# Editing a minibinder against a Fusobacterium DUF3168 protein

The target is a DUF3168 domain-containing protein from Fusobacterium.

Target sequence: MIREIENGLKAIIERIVESKVLPSPDRIEKKIHVFTGYIPFENESYVTPAIAIRVNKGENTLEKRVLNCHIVFQMYNDDSTSQAYDSLYEIGQLLVDKIIEQGTVNQIAEISPSIKWEVPEQQPVPYYIFDIDLQLISRKTYRTDVDDWINGRE

Starting minibinder: SLREREILAHAMAQALINIQLIKDLRDAGIPFKFRLEKRPDGTYVLYVITKDGEKELFSFKAPN

In silico complex, binder last:
Amino acid sequence: MIREIENGLKAIIERIVESKVLPSPDRIEKKIHVFTGYIPFENESYVTPAIAIRVNKGENTLEKRVLNCHIVFQMYNDDSTSQAYDSLYEIGQLLVDKIIEQGTVNQIAEISPSIKWEVPEQQPVPYYIFDIDLQLISRKTYRTDVDDWINGRE
Amino acid sequence: SLREREILAHAMAQALINIQLIKDLRDAGIPFKFRLEKRPDGTYVLYVITKDGEKELFSFKAPN
């Protein structure tokens, strides 16, 4: 289920950024690569621009899971700090706004409309990072007979 | 050198995107710095430095 949520977020985010191209260390413009989980560091190619998606913390109850998701957008610009920050905020805010609009992940989780974001003070120029933290709510069937009772009273 | 600064910047970016310890330090407002070591065999190692000391994060070979 966690992988299903991460993969659903991947599909949503790929659609949000599908038209965007940004500079890369290879000196060509590239589409934004979207990853779930850990991005392999031993790969000899620098994978940027990129977005990483991790659901790595949660709290379970009888009726639901409350899950924390960390989404990190990384871009590259060795030409202009001003242009870099313009692109970073444009795409970072687009992600936040469109994720809120989406509201759900594949009918298996609700996206909390309270999304936090941050641009780290320590940017590793020429790389720039935009952080997003959000919560997801995945509701559980407590028991089939209990669920039938509850829904029948409504 | 310019090349080593580029390698450091990429390693710092990787730490910020991949390493939960770094995210936790940032969220807690705990000051930290990075230090890059080049070993004789050409391996690079990235460390994080806090008030409590120095900790190895990961090692890698530089891309060419």

Every structure and binding outcome here comes from computation, with nothing measured.

## 1. L16→I

L16, in the binder's first helix, rests against target P124 and I129. Isoleucine leaves predicted binding about level, so the starting design remains the parent, the best design so far and the basis for the next mutant. I16 touches the same residues, suggesting that this nonpolar patch accepts either shape.

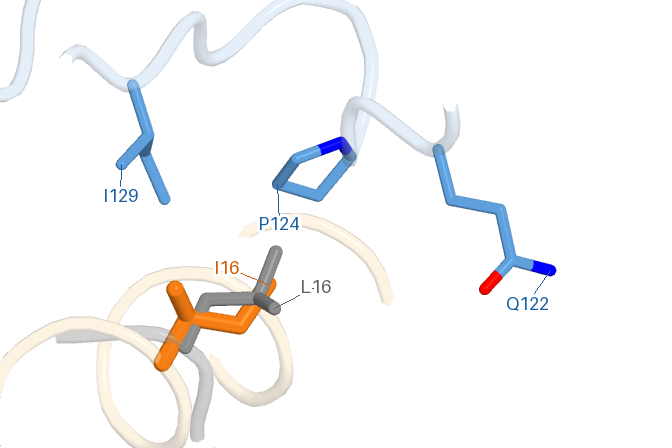
L16→I, with the old side chain in gray, the new one in orange, and target Q122, P124 and I129 in blue. These views use one predicted model apiece and draw its polar contacts as dashes; the text goes by what most predictions agree on, which may be fewer bonds.

## 2. R26→I

In the binder's second helix, R26 forms salt bridges with target E118 and D131 and leans on P120. The edit brings a predicted loss. The mutant cannot be placed reliably on the target, plausibly because isoleucine offers those acids no charge to pair with.

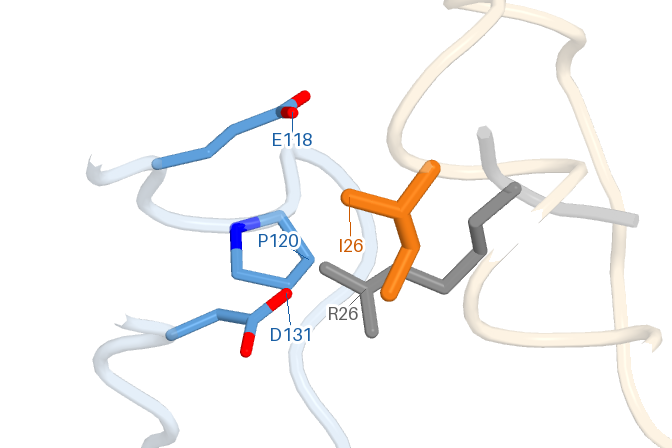
R26→I beside target E118, P120 and D131.

## 3. A9→R/F32→L

Binder A9, in the first helix, grazes the target from P124 to Y127, while loop residue F32 has no consistent partner. Together the edits give a large predicted loss, with no dependable binding mode. Arginine may crowd the space around position 9, though the loop edit could also be responsible.

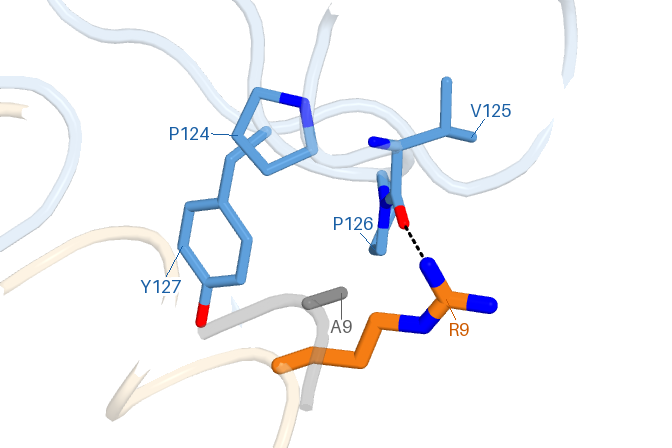
A9→R beside target P124, V125, P126 and Y127.

## 4. H10→Y

H10, in the binder's first helix, lies against target F41 and Y127. Predicted binding is essentially unchanged, and the parent stays. Tyrosine keeps both contacts and reaches target Y46, but a larger ring apparently adds little among these aromatics.

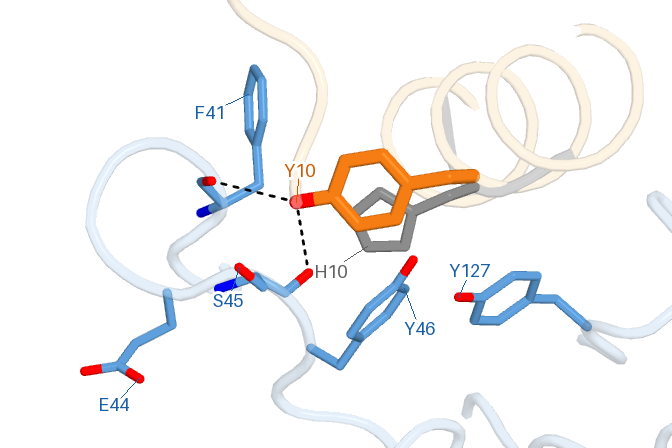
H10→Y with target F41, E44, S45, Y46 and Y127.

## 5. M12→L/Q14→L/Q20→Y/F58→M

Binder M12 touches target P124, and binder Q20 hydrogen-bonds to target N56. The binder's Q14 and third-strand F58 both meet target F41. A large predicted loss follows, and the binder's placement becomes uncertain. Disturbed packing around target F41 is one possible cause, but no single edit can be blamed.

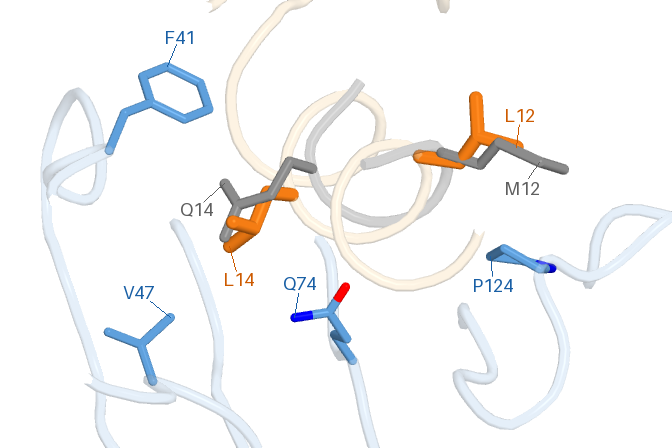
Q14→L and M12→L with target F41, V47, Q74 and P124.

## 6. H10→R

The binder histidine lying against target F41 and Y127 now becomes arginine. This is a predicted gain, and the mutant becomes the parent. R10 touches target F41, Y46 and Y127, just as tyrosine did, so contacts alone do not explain the difference. Its positive charge may suit the target loop carrying E42 and E44.

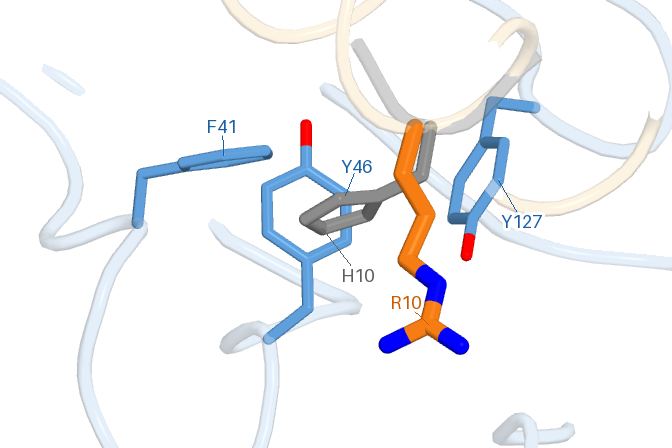
H10→R among target F41, Y46 and Y127.

## 7. N18→L/R26→H/D27→P/F60→S

Binder N18 touches target Y38 and hydrogen-bonds to the I39 backbone. Binder R26 pairs with target E118 and D131, binder D27 sits near the like-charged E118, and binder F60 meets target F41. The predicted loss is large, and no clear complex emerges. Leucine cannot make a side-chain hydrogen bond, histidine is mostly uncharged, proline may distort the second helix and serine offers little packing, so any of them could contribute.

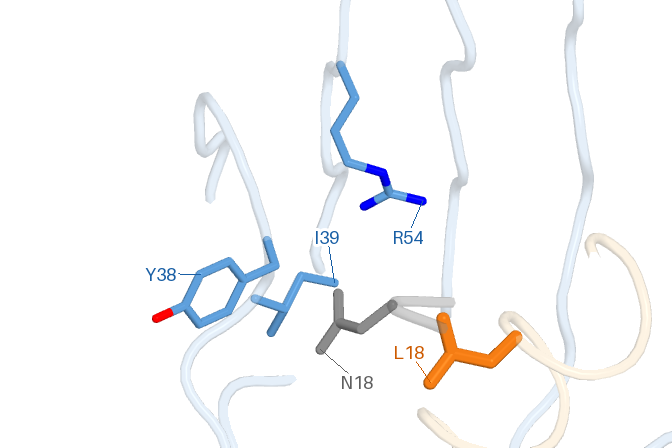
N18→L, overlaid on the parent's pose, with target Y38, I39 and R54.

## 8. L16→N

Binder L16, against target P124 and I129, is exchanged for a polar residue of similar size. The result is a predicted loss. N16 retains only target I129, and binder R26 loses its salt bridge to target E118. Since isoleucine was tolerated, this spot probably prefers a hydrophobic side chain.

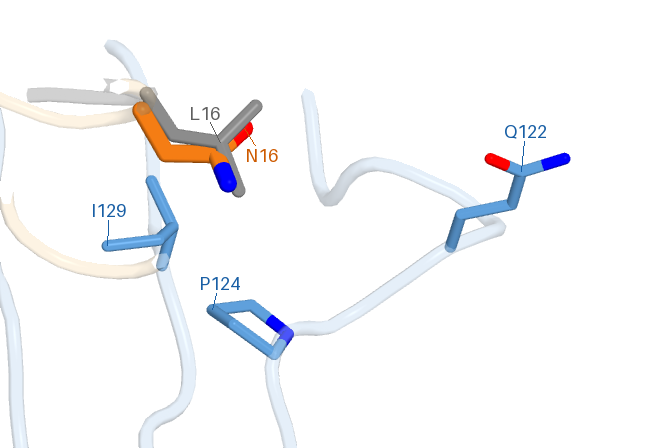
L16→N near target Q122, P124 and I129.

## 9. R10→I/Q14→S/N18→A/F60→R

Binder R10, Q14 and F60 all touch target F41, while binder N18 bonds to the backbone of target I39. This mutant shows a large predicted loss and has no trustworthy pose. The edits all fall along one target loop and probably strip away much of the binder's hold on it.

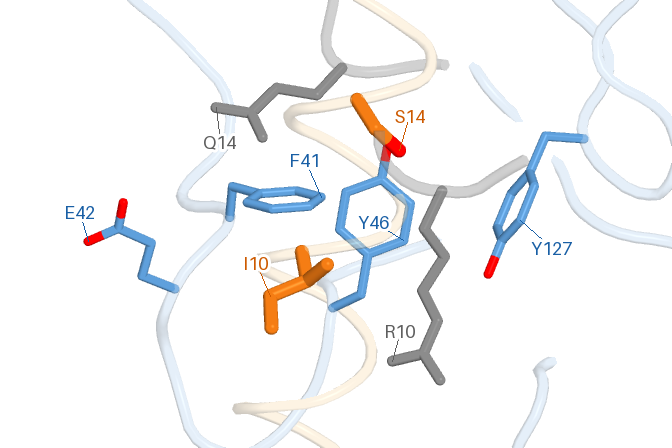
R10→I and Q14→S, overlaid on the parent's pose, with target F41, E42, Y46 and Y127.

## 10. A13→Y/R26→W/S59→K/F60→L

Binder A13 sits against target Y127, and binder R26 bridges target E118 and D131. On the binder's third strand, S59 has no regular partner and F60 touches target F41. The combination produces a large predicted loss, leaving the binding geometry unresolved. Tyrosine may be too bulky for position 13, and tryptophan cannot form salt bridges, but their effects are not isolated.

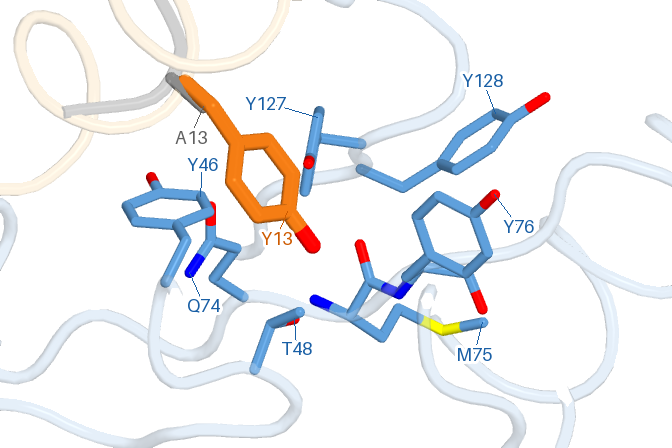
A13→Y, overlaid on the parent's pose, with target residues including Y46, Q74, Y76 and Y127.

## 11. M12→L/I17→L/K23→Y/F60→K

Binder M12 touches target P124, and binder I17 nestles among target I39, V72, Q74 and I129. Binder K23 lies on target H70 and pairs with D133, while binder F60 meets target F41. The outcome is a large predicted loss without a reliable placement. Removing both a salt bridge and an aromatic contact could explain it, although the leucines may matter too.

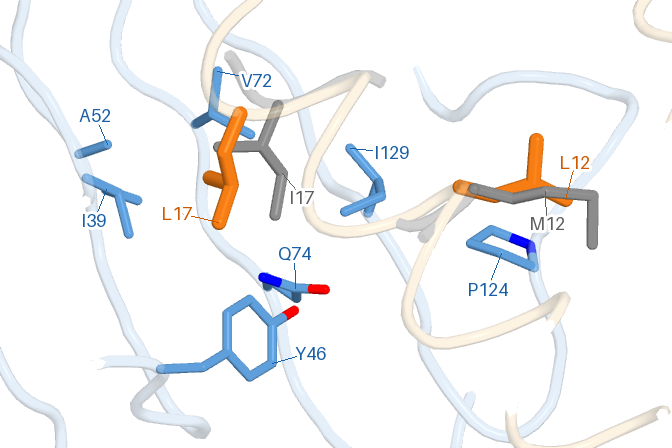
I17→L and M12→L with target residues including I39, V72, Q74, P124 and I129.

## 12. A13→G

In the binder's first helix, A13 presses its methyl group against target Y127. Removing it causes a predicted loss. G13 only skims target Q74, P124 and I129, and glycine likely costs both snug packing and helix stability.

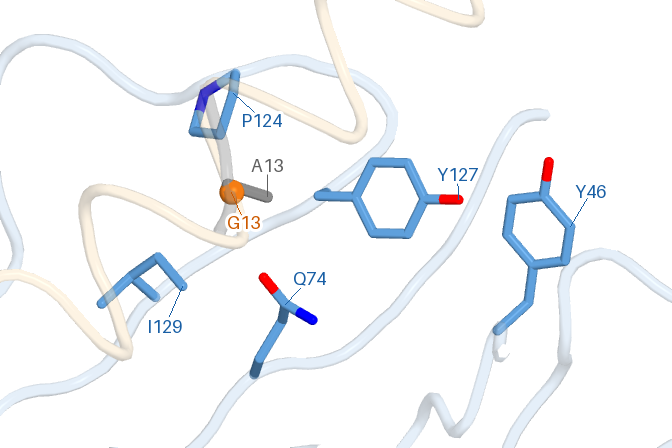
A13→G with target Y46, Q74, P124, Y127 and I129.

## 13. R10→G

Binder R10 stretches across target F41, Y46 and Y127. With glycine there, the design takes a predicted loss. G10 hardly reaches Y127, and binder F60 also loses contact with target F41, suggesting that a long side chain at position 10 helps organize the neighboring packing.

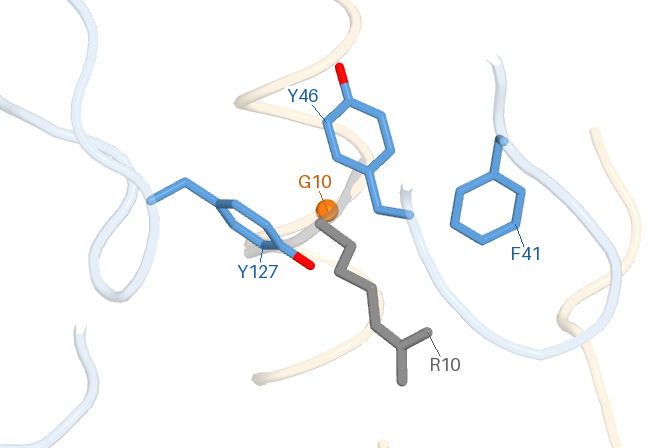
R10→G beside target F41, Y46 and Y127.

## 14. R10→Q/A11→L

Binder R10 contacts target F41, Y46 and Y127, while its neighbor A11 just brushes F41. The pair of edits yields a large predicted loss and no convincing pose. Because even glycine at position 10 cost less, the added bulk at 11 may compound the missing charge.

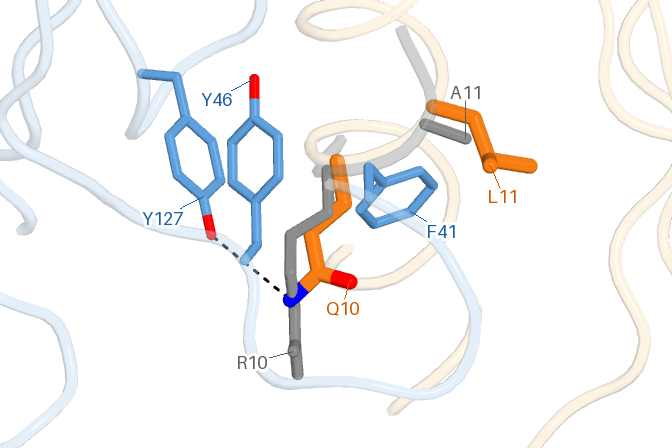
R10→Q and A11→L with target F41, Y46 and Y127.

## 15. I17→F/R26→Q

Binder I17 contacts target I39, V72, Q74 and I129, and binder R26 pairs with target E118 and D131. Predicted binding holds about steady, so neither edit is kept. F17 trades target I39 for A50, I51 and A52 and keeps its backbone hydrogen bond to target R54. Q26 gives up the salt bridges, and binder A9 slips off target Y127. The ring's broader packing may offset those losses.

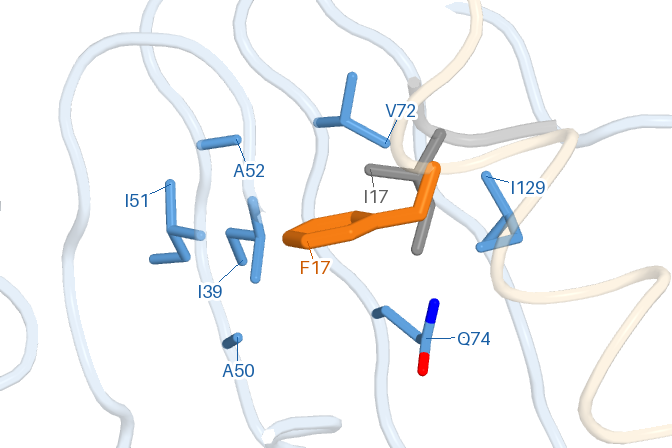
I17→F among target I39, A50, I51, A52, V72, Q74 and I129.

## 16. F60→A

F60, on the binder's third strand, rests on target F41. Trimming it to alanine leads to a predicted loss. A60 makes no lasting target contact, which suggests that the packing between the two rings is useful.

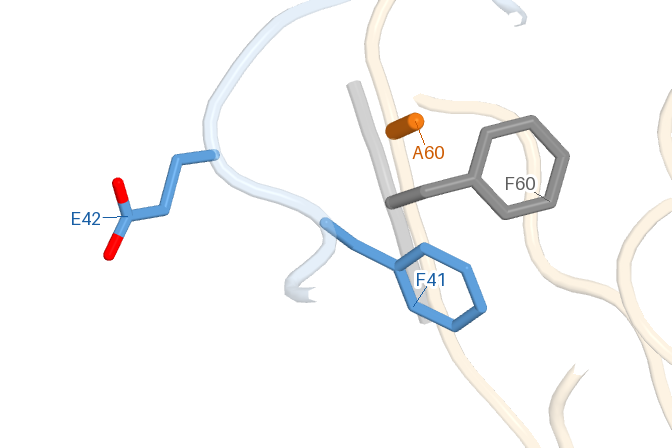
F60→A near target F41 and E42.

## 17. E6→R/F32→Y

Neither E6, in the binder's first helix, nor its loop residue F32 consistently touches the target. The edits deliver a large predicted gain, making this mutant the parent. R6 hydrogen-bonds to target Y76 and lies against P126, while Y32 only grazes target Q122. Binder R10 leaves target Y46 for E44 and bonds to the F41 backbone. These new contacts may account for the gain, but it cannot be assigned to either edit alone.

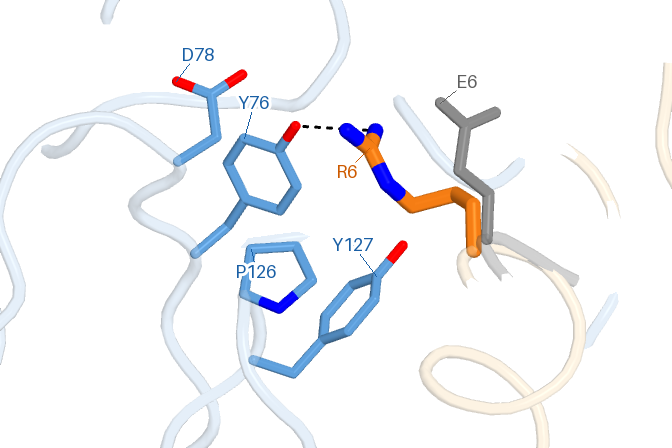
E6→R with target Y76, D78, P126 and Y127.

## 18. R6→E/L8→F/I17→S/N18→H

All four edits lie in the binder's first helix. R6 engages target Y76 and P126, L8 has no stable partner, I17 sits among target I39, V72, Q74 and I129, and N18 meets target Y38 and the I39 backbone. The set gives a predicted gain and is kept.

S17 touches target V72 and hydrogen-bonds to Q74. H18 preserves asparagine's contacts and adds packing against target I39, while E6 and F8 make no steady contact. Elsewhere, binder P63 reaches target E44, but binder L16, Q20 and K23 lose target I129, N56 and H70, respectively. The new interactions at 17 and 18 may outweigh what is lost, though neither is tested alone. R6 appears dispensable in this setting.

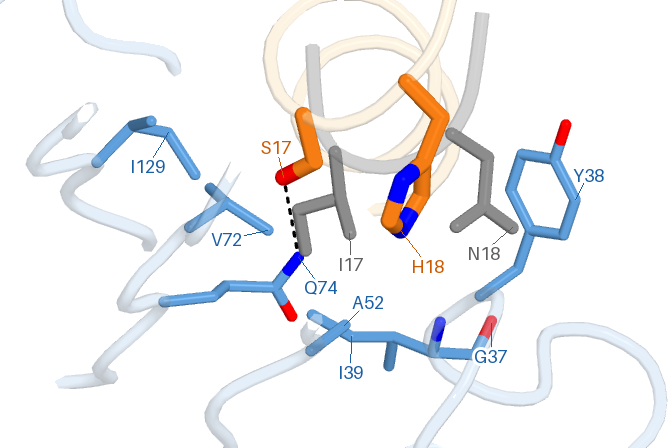
I17→S and N18→H with target G37, Y38, I39, A52, V72, Q74 and I129.

## The resulting design

Mutant 18 is the best overall, with a confidently modelled interface and a large predicted gain over the start. It carries L8→F/H10→R/I17→S/N18→H/F32→Y.

Final sequence: SLREREIFARAMAQALSHIQLIKDLRDAGIPYKFRLEKRPDGTYVLYVITKDGEKELFSFKAPN

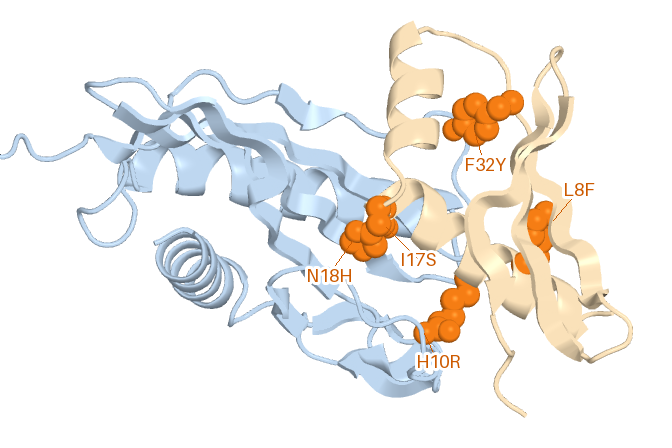
The final complex, with the target in pale blue, the binder in pale orange and side chains that differ from the start as orange spheres.

## What this target wants from a binder

The predictions favor a first helix that engages both the target loop around F41 and the stretch from P124 to Y127. Arginine does best of the residues tried at binder position 10, where it can combine packing with hydrogen bonds to the backbone of target F41 and N43. Binder Q14 and the aromatic F58 and F60 complete the packing around F41. On the other side, the predictions favor alanine at 13 against target Y127 and a hydrophobic residue at 16 against target P124.

Binder position 17 appears more permissive, with isoleucine, phenylalanine and serine each workable in some combination. At 18, asparagine and histidine both supply a hydrogen bond to the target I39 backbone. On the second helix, positive K23 and R26 complement target D133, E118 and D131, although one mutant gives up R26 at no net predicted cost.

The predictions argue against glycine at binder positions 10 and 13, a polar residue such as asparagine at 16, isoleucine at 26 and removing the ring at 60. Added bulk at the binder's A9, A11 and A13 also looks risky, though that evidence comes only from combined edits.